Designing a minibinder against 4-carboxymuconolactone decarboxylase

A surface rich in charged side chains poses a chemical problem: its polar groups are already well served by water, and a binder must compensate for whatever water it displaces. The largely helical site on bacterial 4-carboxymuconolactone decarboxylase studied here mixed arginines, lysines and glutamates with a few nonpolar groups.

The target sequence was: MAERSETDRDSSDQNRVPSTYKEFVKRFPALGRAHESIAKTVEDAGPLDAKTLALIKIGICVGAGLESALRSHVRRAMQHGATAAEVEQAILLGMNTIGFPRTVAAWSWATKQLERGV

The starting minibinder had 91 residues: MERRRLRAPRVLDVFFEAYEFFSRFEDVNDVELISEMMDSYSKGFGDGVLAEYWLYKESPDGRYAYYFDAKVYREGDGEVVVAEIIRERLR

Modelled complex:
Amino acid sequence: MAERSETDRDSSDQNRVPSTYKEFVKRFPALGRAHESIAKTVEDAGPLDAKTLALIKIGICVGAGLESALRSHVRRAMQHGATAAEVEQAILLGMNTIGFPRTVAAWSWATKQLERGV
Amino acid sequence: MERRRLRAPRVLDVFFEAYEFFSRFEDVNDVELISEMMDSYSKGFGDGVLAEYWLYKESPDGRYAYYFDAKVYREGDGEVVVAEIIRERLR
Repeated sequence: MAERSETDRDSSDQNRVPSTYKEFVKRFPALGRAHESIAKTVEDAGPLDAKTLALIKIGICVGAGLESALRSHVRRAMQHGATAAEVEQAILLGMNTIGFPRTVAAWSWATKQLERGV
Repeated sequence: MERRRLRAPRVLDVFFEAYEFFSRFEDVNDVELISEMMDSYSKGFGDGVLAEYWLYKESPDGRYAYYFDAKVYREGDGEVVVAEIIRERLR
């Protein structure tokens, strides 16, 4: 019936959405700081350049079935000079490791990302 | 299209705000989403960017796309994080 009535007053209160993560790092702050440092520490741990790291992360995401993460690393690979062919090859390595159907699914996620141009 | 722009001294502050934005529209596990944003880290490339966190997601029904982009810059003797979250309709 009428949902257009008095909806205008509550966007100022900010409290919110419960967050298990926030409660956890409040209770264990050293683990929160450690968590923040993981990705940076891994990227700094050796000599691989950003393009190579992104292509390897694409392959890991293919194996794990992680569409959002895979699309993020496709963007990152392209930012660092990877070609579409290089991105596709990184994905196709899954054919004889995780199998044809899951590899084609990952390829379609990557193709959609490449078409968006980001 | 909905857009949220964020500026904060720490990436976790930005991640909590991004989770709040995302949770208005999607049923998401906050530990998983914040971990995914944390894992999306890369060293910055150009333009004074020290680090970047970038993530793309779609709603489960495929009707909306979400972009999250957070960049870390030097500011004085500390850092500032500047971020944007976009929700746009795909079909």

All structures and changes in binding came from computational prediction, and none was measured experimentally. Each variant was made from the best design so far, called the parent.

The first variant combined F16Y and K43D, and predicted affinity fell sharply. In the parent, Phe16 in the first helix rested against target Tyr21 and Lys22, while loop residue Lys43 contacted target Glu43 and formed a salt bridge with Asp44. An aspartate beside those acids may have been repelled, but the variant could not be placed reliably on the target, and the added hydroxyl may also have mattered.

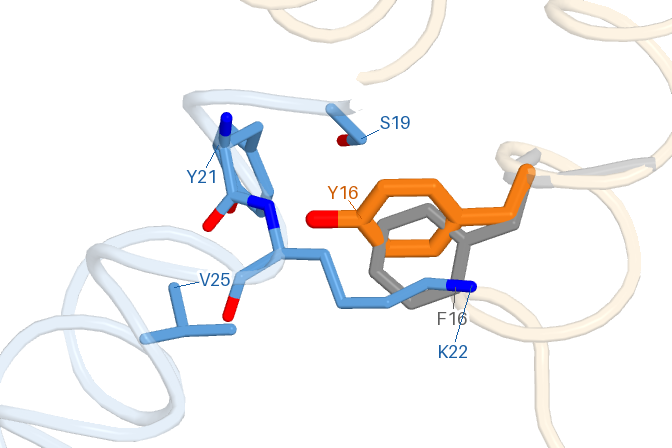
F16Y is overlaid on the parent's pose, with the old side chain gray, the new one orange, and target Ser19, Tyr21, Lys22 and Val25 blue. Here and below, any dashes link polar atoms that lie close in one sampled model; some don't hold up in repeat predictions, and the text doesn't count them.

Pairing D30S with K43D was predicted to destabilize the complex greatly. Asp30, in the binder's second helix, had hydrogen-bonded to target Ser19 and the backbone of Thr20 and Tyr21. A short, neutral serine would probably struggle to maintain that network, although no dependable model emerged and K43D could have accounted for the loss.

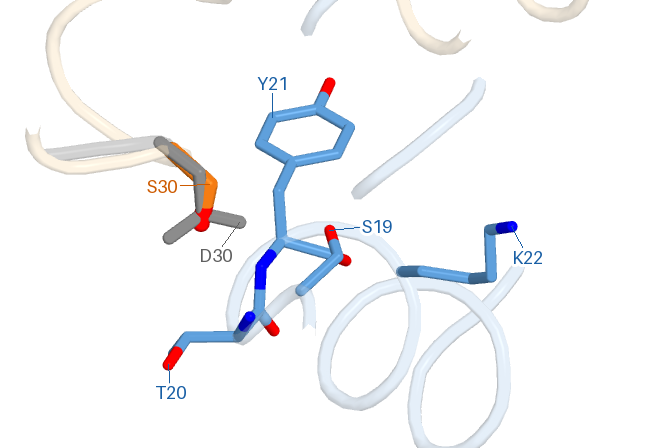
D30S is overlaid on the parent's pose beside target Ser19, Thr20 and Tyr21.

E52K, in the second strand, left predicted affinity about the same. Glu52 had formed salt bridges with target Arg75 and Arg76, whereas lysine hydrogen-bonded to Gln79. Binder Trp54 exchanged its contacts with target Ser72 for packing against Arg76, and new hydrogen bonds reached target Ser68 and His80. These adjustments may have offset the charge reversal, and the parent was retained.

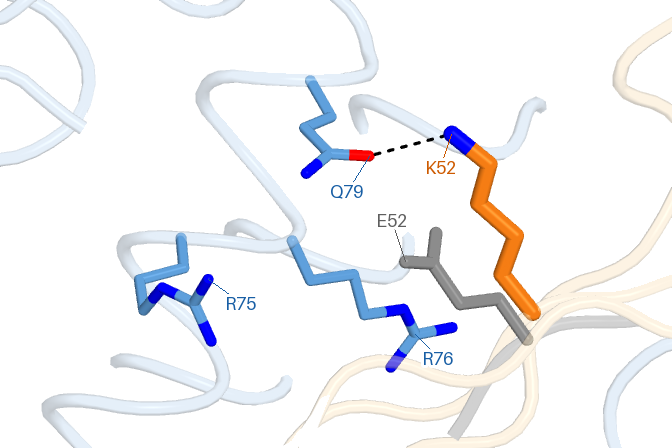
E52K is shown with target Arg75, Arg76 and Gln79.

With F16L and V31T, predicted affinity decreased. Binder Phe16 and Val31 had both touched target Tyr21, with Val31 also meeting Thr20. Removing an aromatic ring while exchanging a methyl for a hydroxyl may have thinned the nonpolar cover around that tyrosine, but the new arrangement was uncertain.

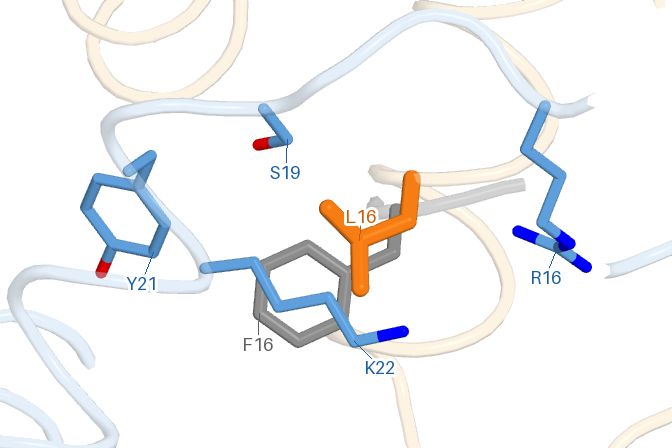
F16L is shown near target Arg16, Ser19, Tyr21 and Lys22.

The predicted effect of E88Q, in the fourth strand, was neutral. Glutamine gave up the salt bridge to target Arg116 and found no lasting partner, suggesting that this ion pair contributed little on balance. The mutation was not kept.

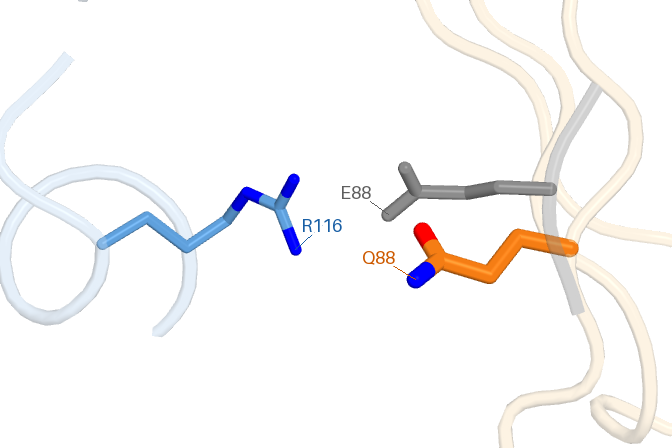
E88Q is shown with target Arg116.

D30N together with I34F caused a large decrease in predicted affinity. Asparagine removed the charge facing the backbone of target Thr20 and Tyr21, and phenylalanine enlarged a second-helix side chain that had fitted against Tyr21. Weaker hydrogen bonds and crowding were both plausible, with no reliable complex to distinguish them.

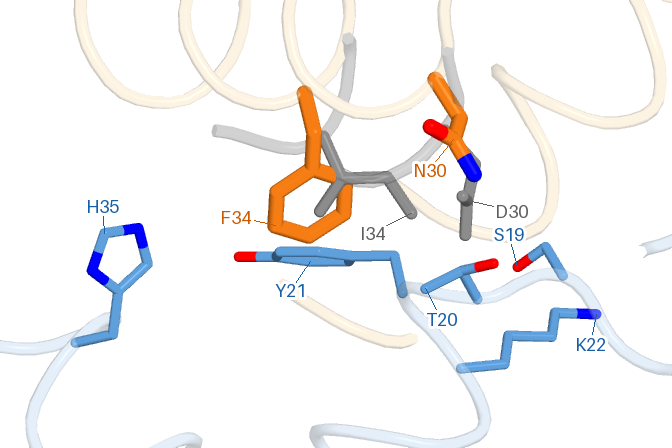
D30N and I34F appear with target Ser19, Thr20, Tyr21 and His35.

For W54E and L55D, neighbors in the second strand, the predicted effect was strongly negative. Trp54 had lain against target Ser72, Arg75 and Val118 and made a backbone hydrogen bond to Ser72, while Leu55 only grazed the target. The new contacts were unresolved, but replacing two hydrophobic residues with acids could have harmed both the interface and the binder's own fold.

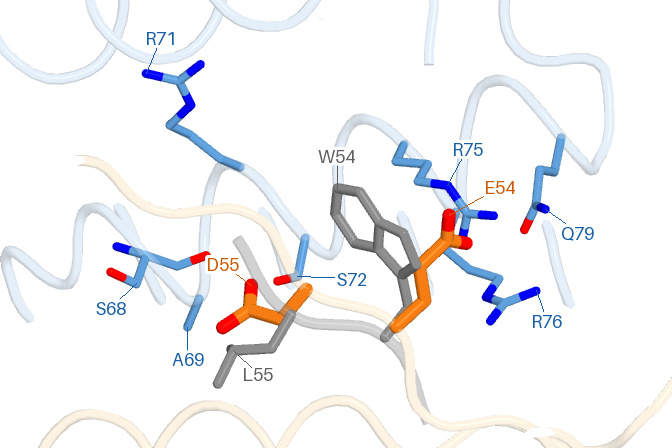
W54E and L55D are superimposed on the parent's pose near target Ser68, Ser72 and Arg75.

Y41K and E52Y together lowered predicted affinity steeply. Binder loop residue Tyr41 had covered target Ala39, Lys40 and Glu43, and Glu52 had paired with target Arg75 and Arg76. Because position 52 had tolerated lysine, losing the ring at 41 was a reasonable suspect. No trustworthy structure was obtained, however, and a bulky tyrosine at 52 might have caused its own trouble.

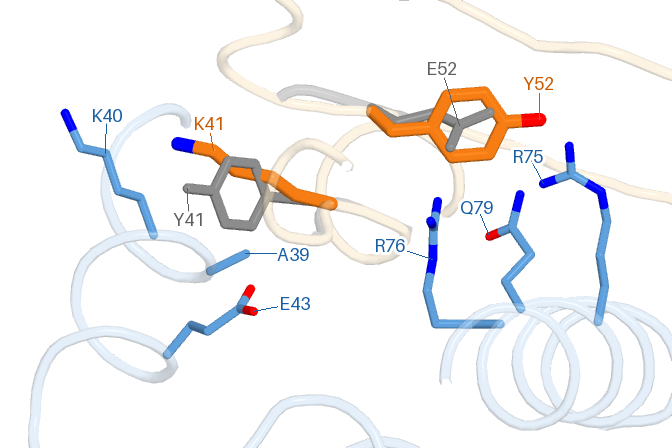
Y41K and E52Y are overlaid on the parent's pose with target Ala39, Lys40, Glu43, Arg75 and Arg76.

The combination of S35K and L90E was predicted to destabilize the complex severely. Ser35 in the second helix had only brushed target His35, as loop residue Leu90 had target Arg116. These marginal contacts did not explain the result, and the variant had no well-defined position on the target.

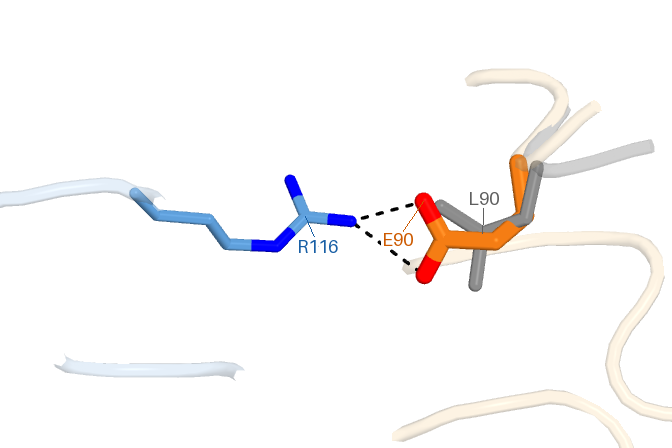
L90E is shown beside target Arg116.

When F16L was combined with M38Y, predicted affinity rose. In the second helix, Tyr38 kept methionine's contacts with target His35 and Glu36 and also reached Tyr21. Leu16 stayed against target Lys22 but let go of Tyr21, and binder Tyr56 lost a hydrogen bond to target Arg71. The new ring may have taken over the packing on Tyr21, which would explain why F16L fared differently alongside V31T, although neither mutation was tested alone. Both entered the new parent.

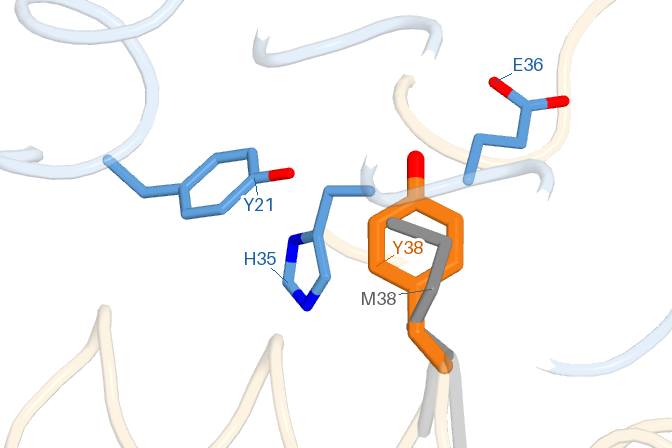
M38Y is shown with target Tyr21, His35 and Glu36.

L16W with D30T brought a steep fall in predicted affinity. Tryptophan may have been too large for leucine's place beside target Lys22, and threonine may have been unable to reproduce aspartate's hydrogen bonds to target Ser19, Thr20 and Tyr21. As with the other replacements of Asp30, no convincing complex was modelled, and a second mutation obscured the cause.

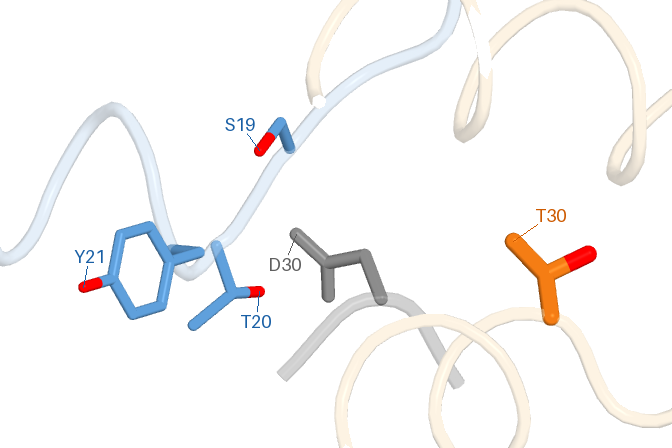
D30T is laid onto the parent's pose beside target Ser19, Thr20 and Tyr21.

Y41Q and E88K had a large negative predicted effect. Glutamine removed the ring lying across target Ala39, Lys40 and Glu43, while lysine put a positive charge near target Arg116, which Glu88 by then scarcely contacted. Lost packing, repulsion or both may have contributed, though the variant's placement was uncertain.

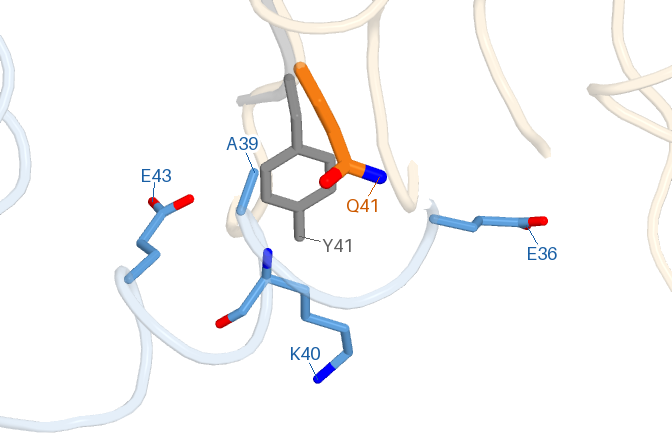
Y41Q is overlaid on the parent's pose near target Ala39, Lys40 and Glu43.

After E58L and Y67L, predicted affinity was essentially unchanged. Leu58 in the second strand removed an acid close to target Glu67, while Leu67 in the third strand gave up tyrosine's hydrogen bond to target Arg116. Both leucines made only glancing contact, so relief of repulsion may have balanced the lost bond. Neither was carried forward.

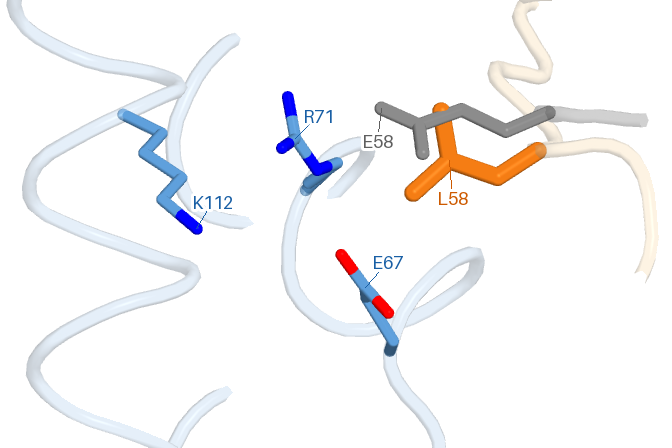
E58L is shown with target Glu67, Arg71 and Lys112.

Y67E alone increased predicted affinity. The binder's hydrogen bond to target Arg116 became a salt bridge, suggesting that a carboxylate here suited the positively charged guanidinium group better than a hydroxyl did. Although binder Lys43 lost its backbone hydrogen bond to target Glu43, this variant became the parent.

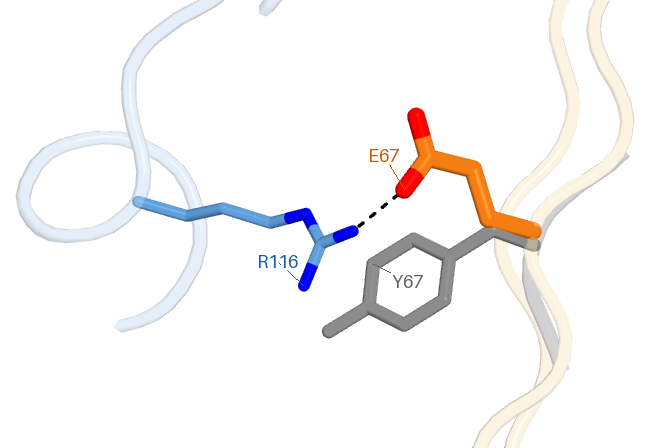
Y67E is shown with target Arg116.

With E52H and L55F, predicted affinity fell greatly. In this parent, Glu52 formed a salt bridge with target Arg75, and Leu55 sat against target Ser68. Loss of the acid seemed an incomplete explanation, given the earlier tolerance of E52K. A ring at either position may have fitted the strand poorly, but no reliable model was available to show this.

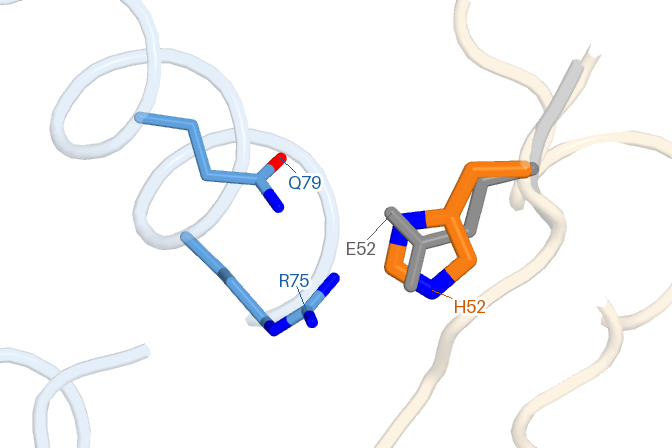
E52H is superimposed on the parent's pose near target Arg75 and Gln79.

S42D and Y56L were together predicted to stabilize the complex. Loop residue Ser42 had simply rested against target Arg76, whereas Asp42 added a salt bridge to it, along with packing and a hydrogen bond to His80. In the second strand, Leu56 lost tyrosine's contact with target Arg71 but kept the one with Arg116 and the backbone hydrogen bond to Ser68. Elsewhere, binder Tyr38 gained a hydrogen bond to target Glu36, and binder Glu58 paired with target Lys112. Better charge matching was a plausible cause, though the two mutations could not be credited separately. Both were kept.

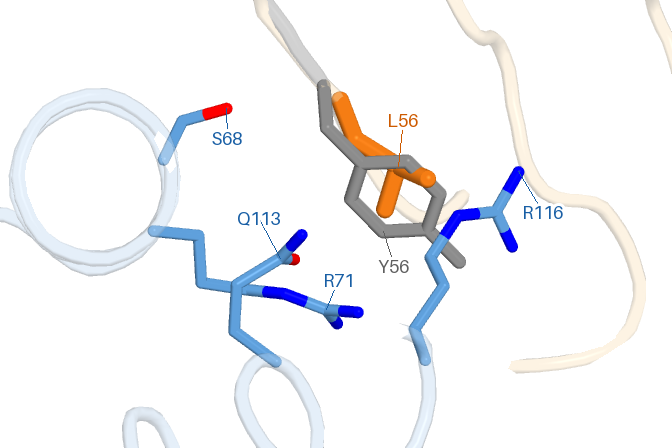
Y56L is shown with target Ser68, Arg71, Gln113 and Arg116.

The best design overall carried F16L, M38Y, S42D, Y56L and Y67E. Its interface was modelled with confidence, and its predicted affinity was far higher than that of the starting minibinder.

Its sequence was: MERRRLRAPRVLDVFLEAYEFFSRFEDVNDVELISEMYDSYDKGFGDGVLAEYWLLKESPDGRYAYEFDAKVYREGDGEVVVAEIIRERLR

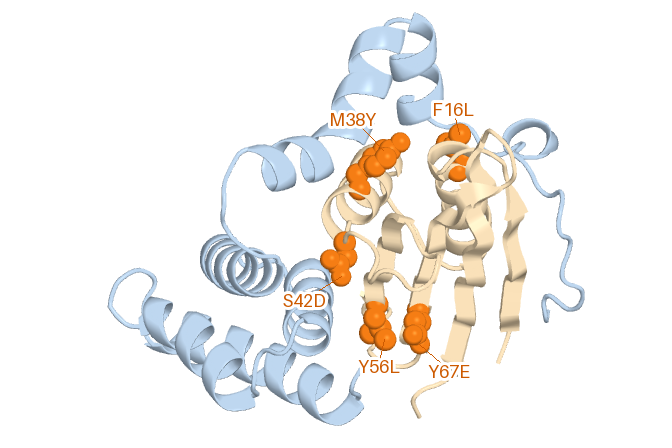
The whole complex is shown with the target pale blue, the binder pale orange, and the side chains changed from the start as orange spheres.

Taken together, the predictions favored nonpolar packing around target Tyr21, supplied by binder Leu12, Val31 and Ile34, with Leu16 against target Lys22. They also favored aromatic rings along the target's helices: Tyr38 on His35 and Glu36, Tyr41 on Ala39 and Lys40, and Trp54 on Ser72 and Arg75. Backbone hydrogen bonds from binder positions 54 and 56 tied the second strand to target Ser72 and Ser68.

The favored designs placed acids selectively, with binder Asp30 facing the backbone of target Thr20 and Tyr21, Asp42 facing Arg76 and His80, and Glu67 facing Arg116, the only gain traced to a single mutation. Binder Lys43 complemented target Glu43, whereas the salt bridges from positions 52 and 88 could each be lost at little predicted cost. The predictions argued against replacing binder Asp30, Tyr41 or Trp54, putting an acid at 43, enlarging Ile34, or making Leu55 charged or aromatic, although each of these cautions rested on paired mutations.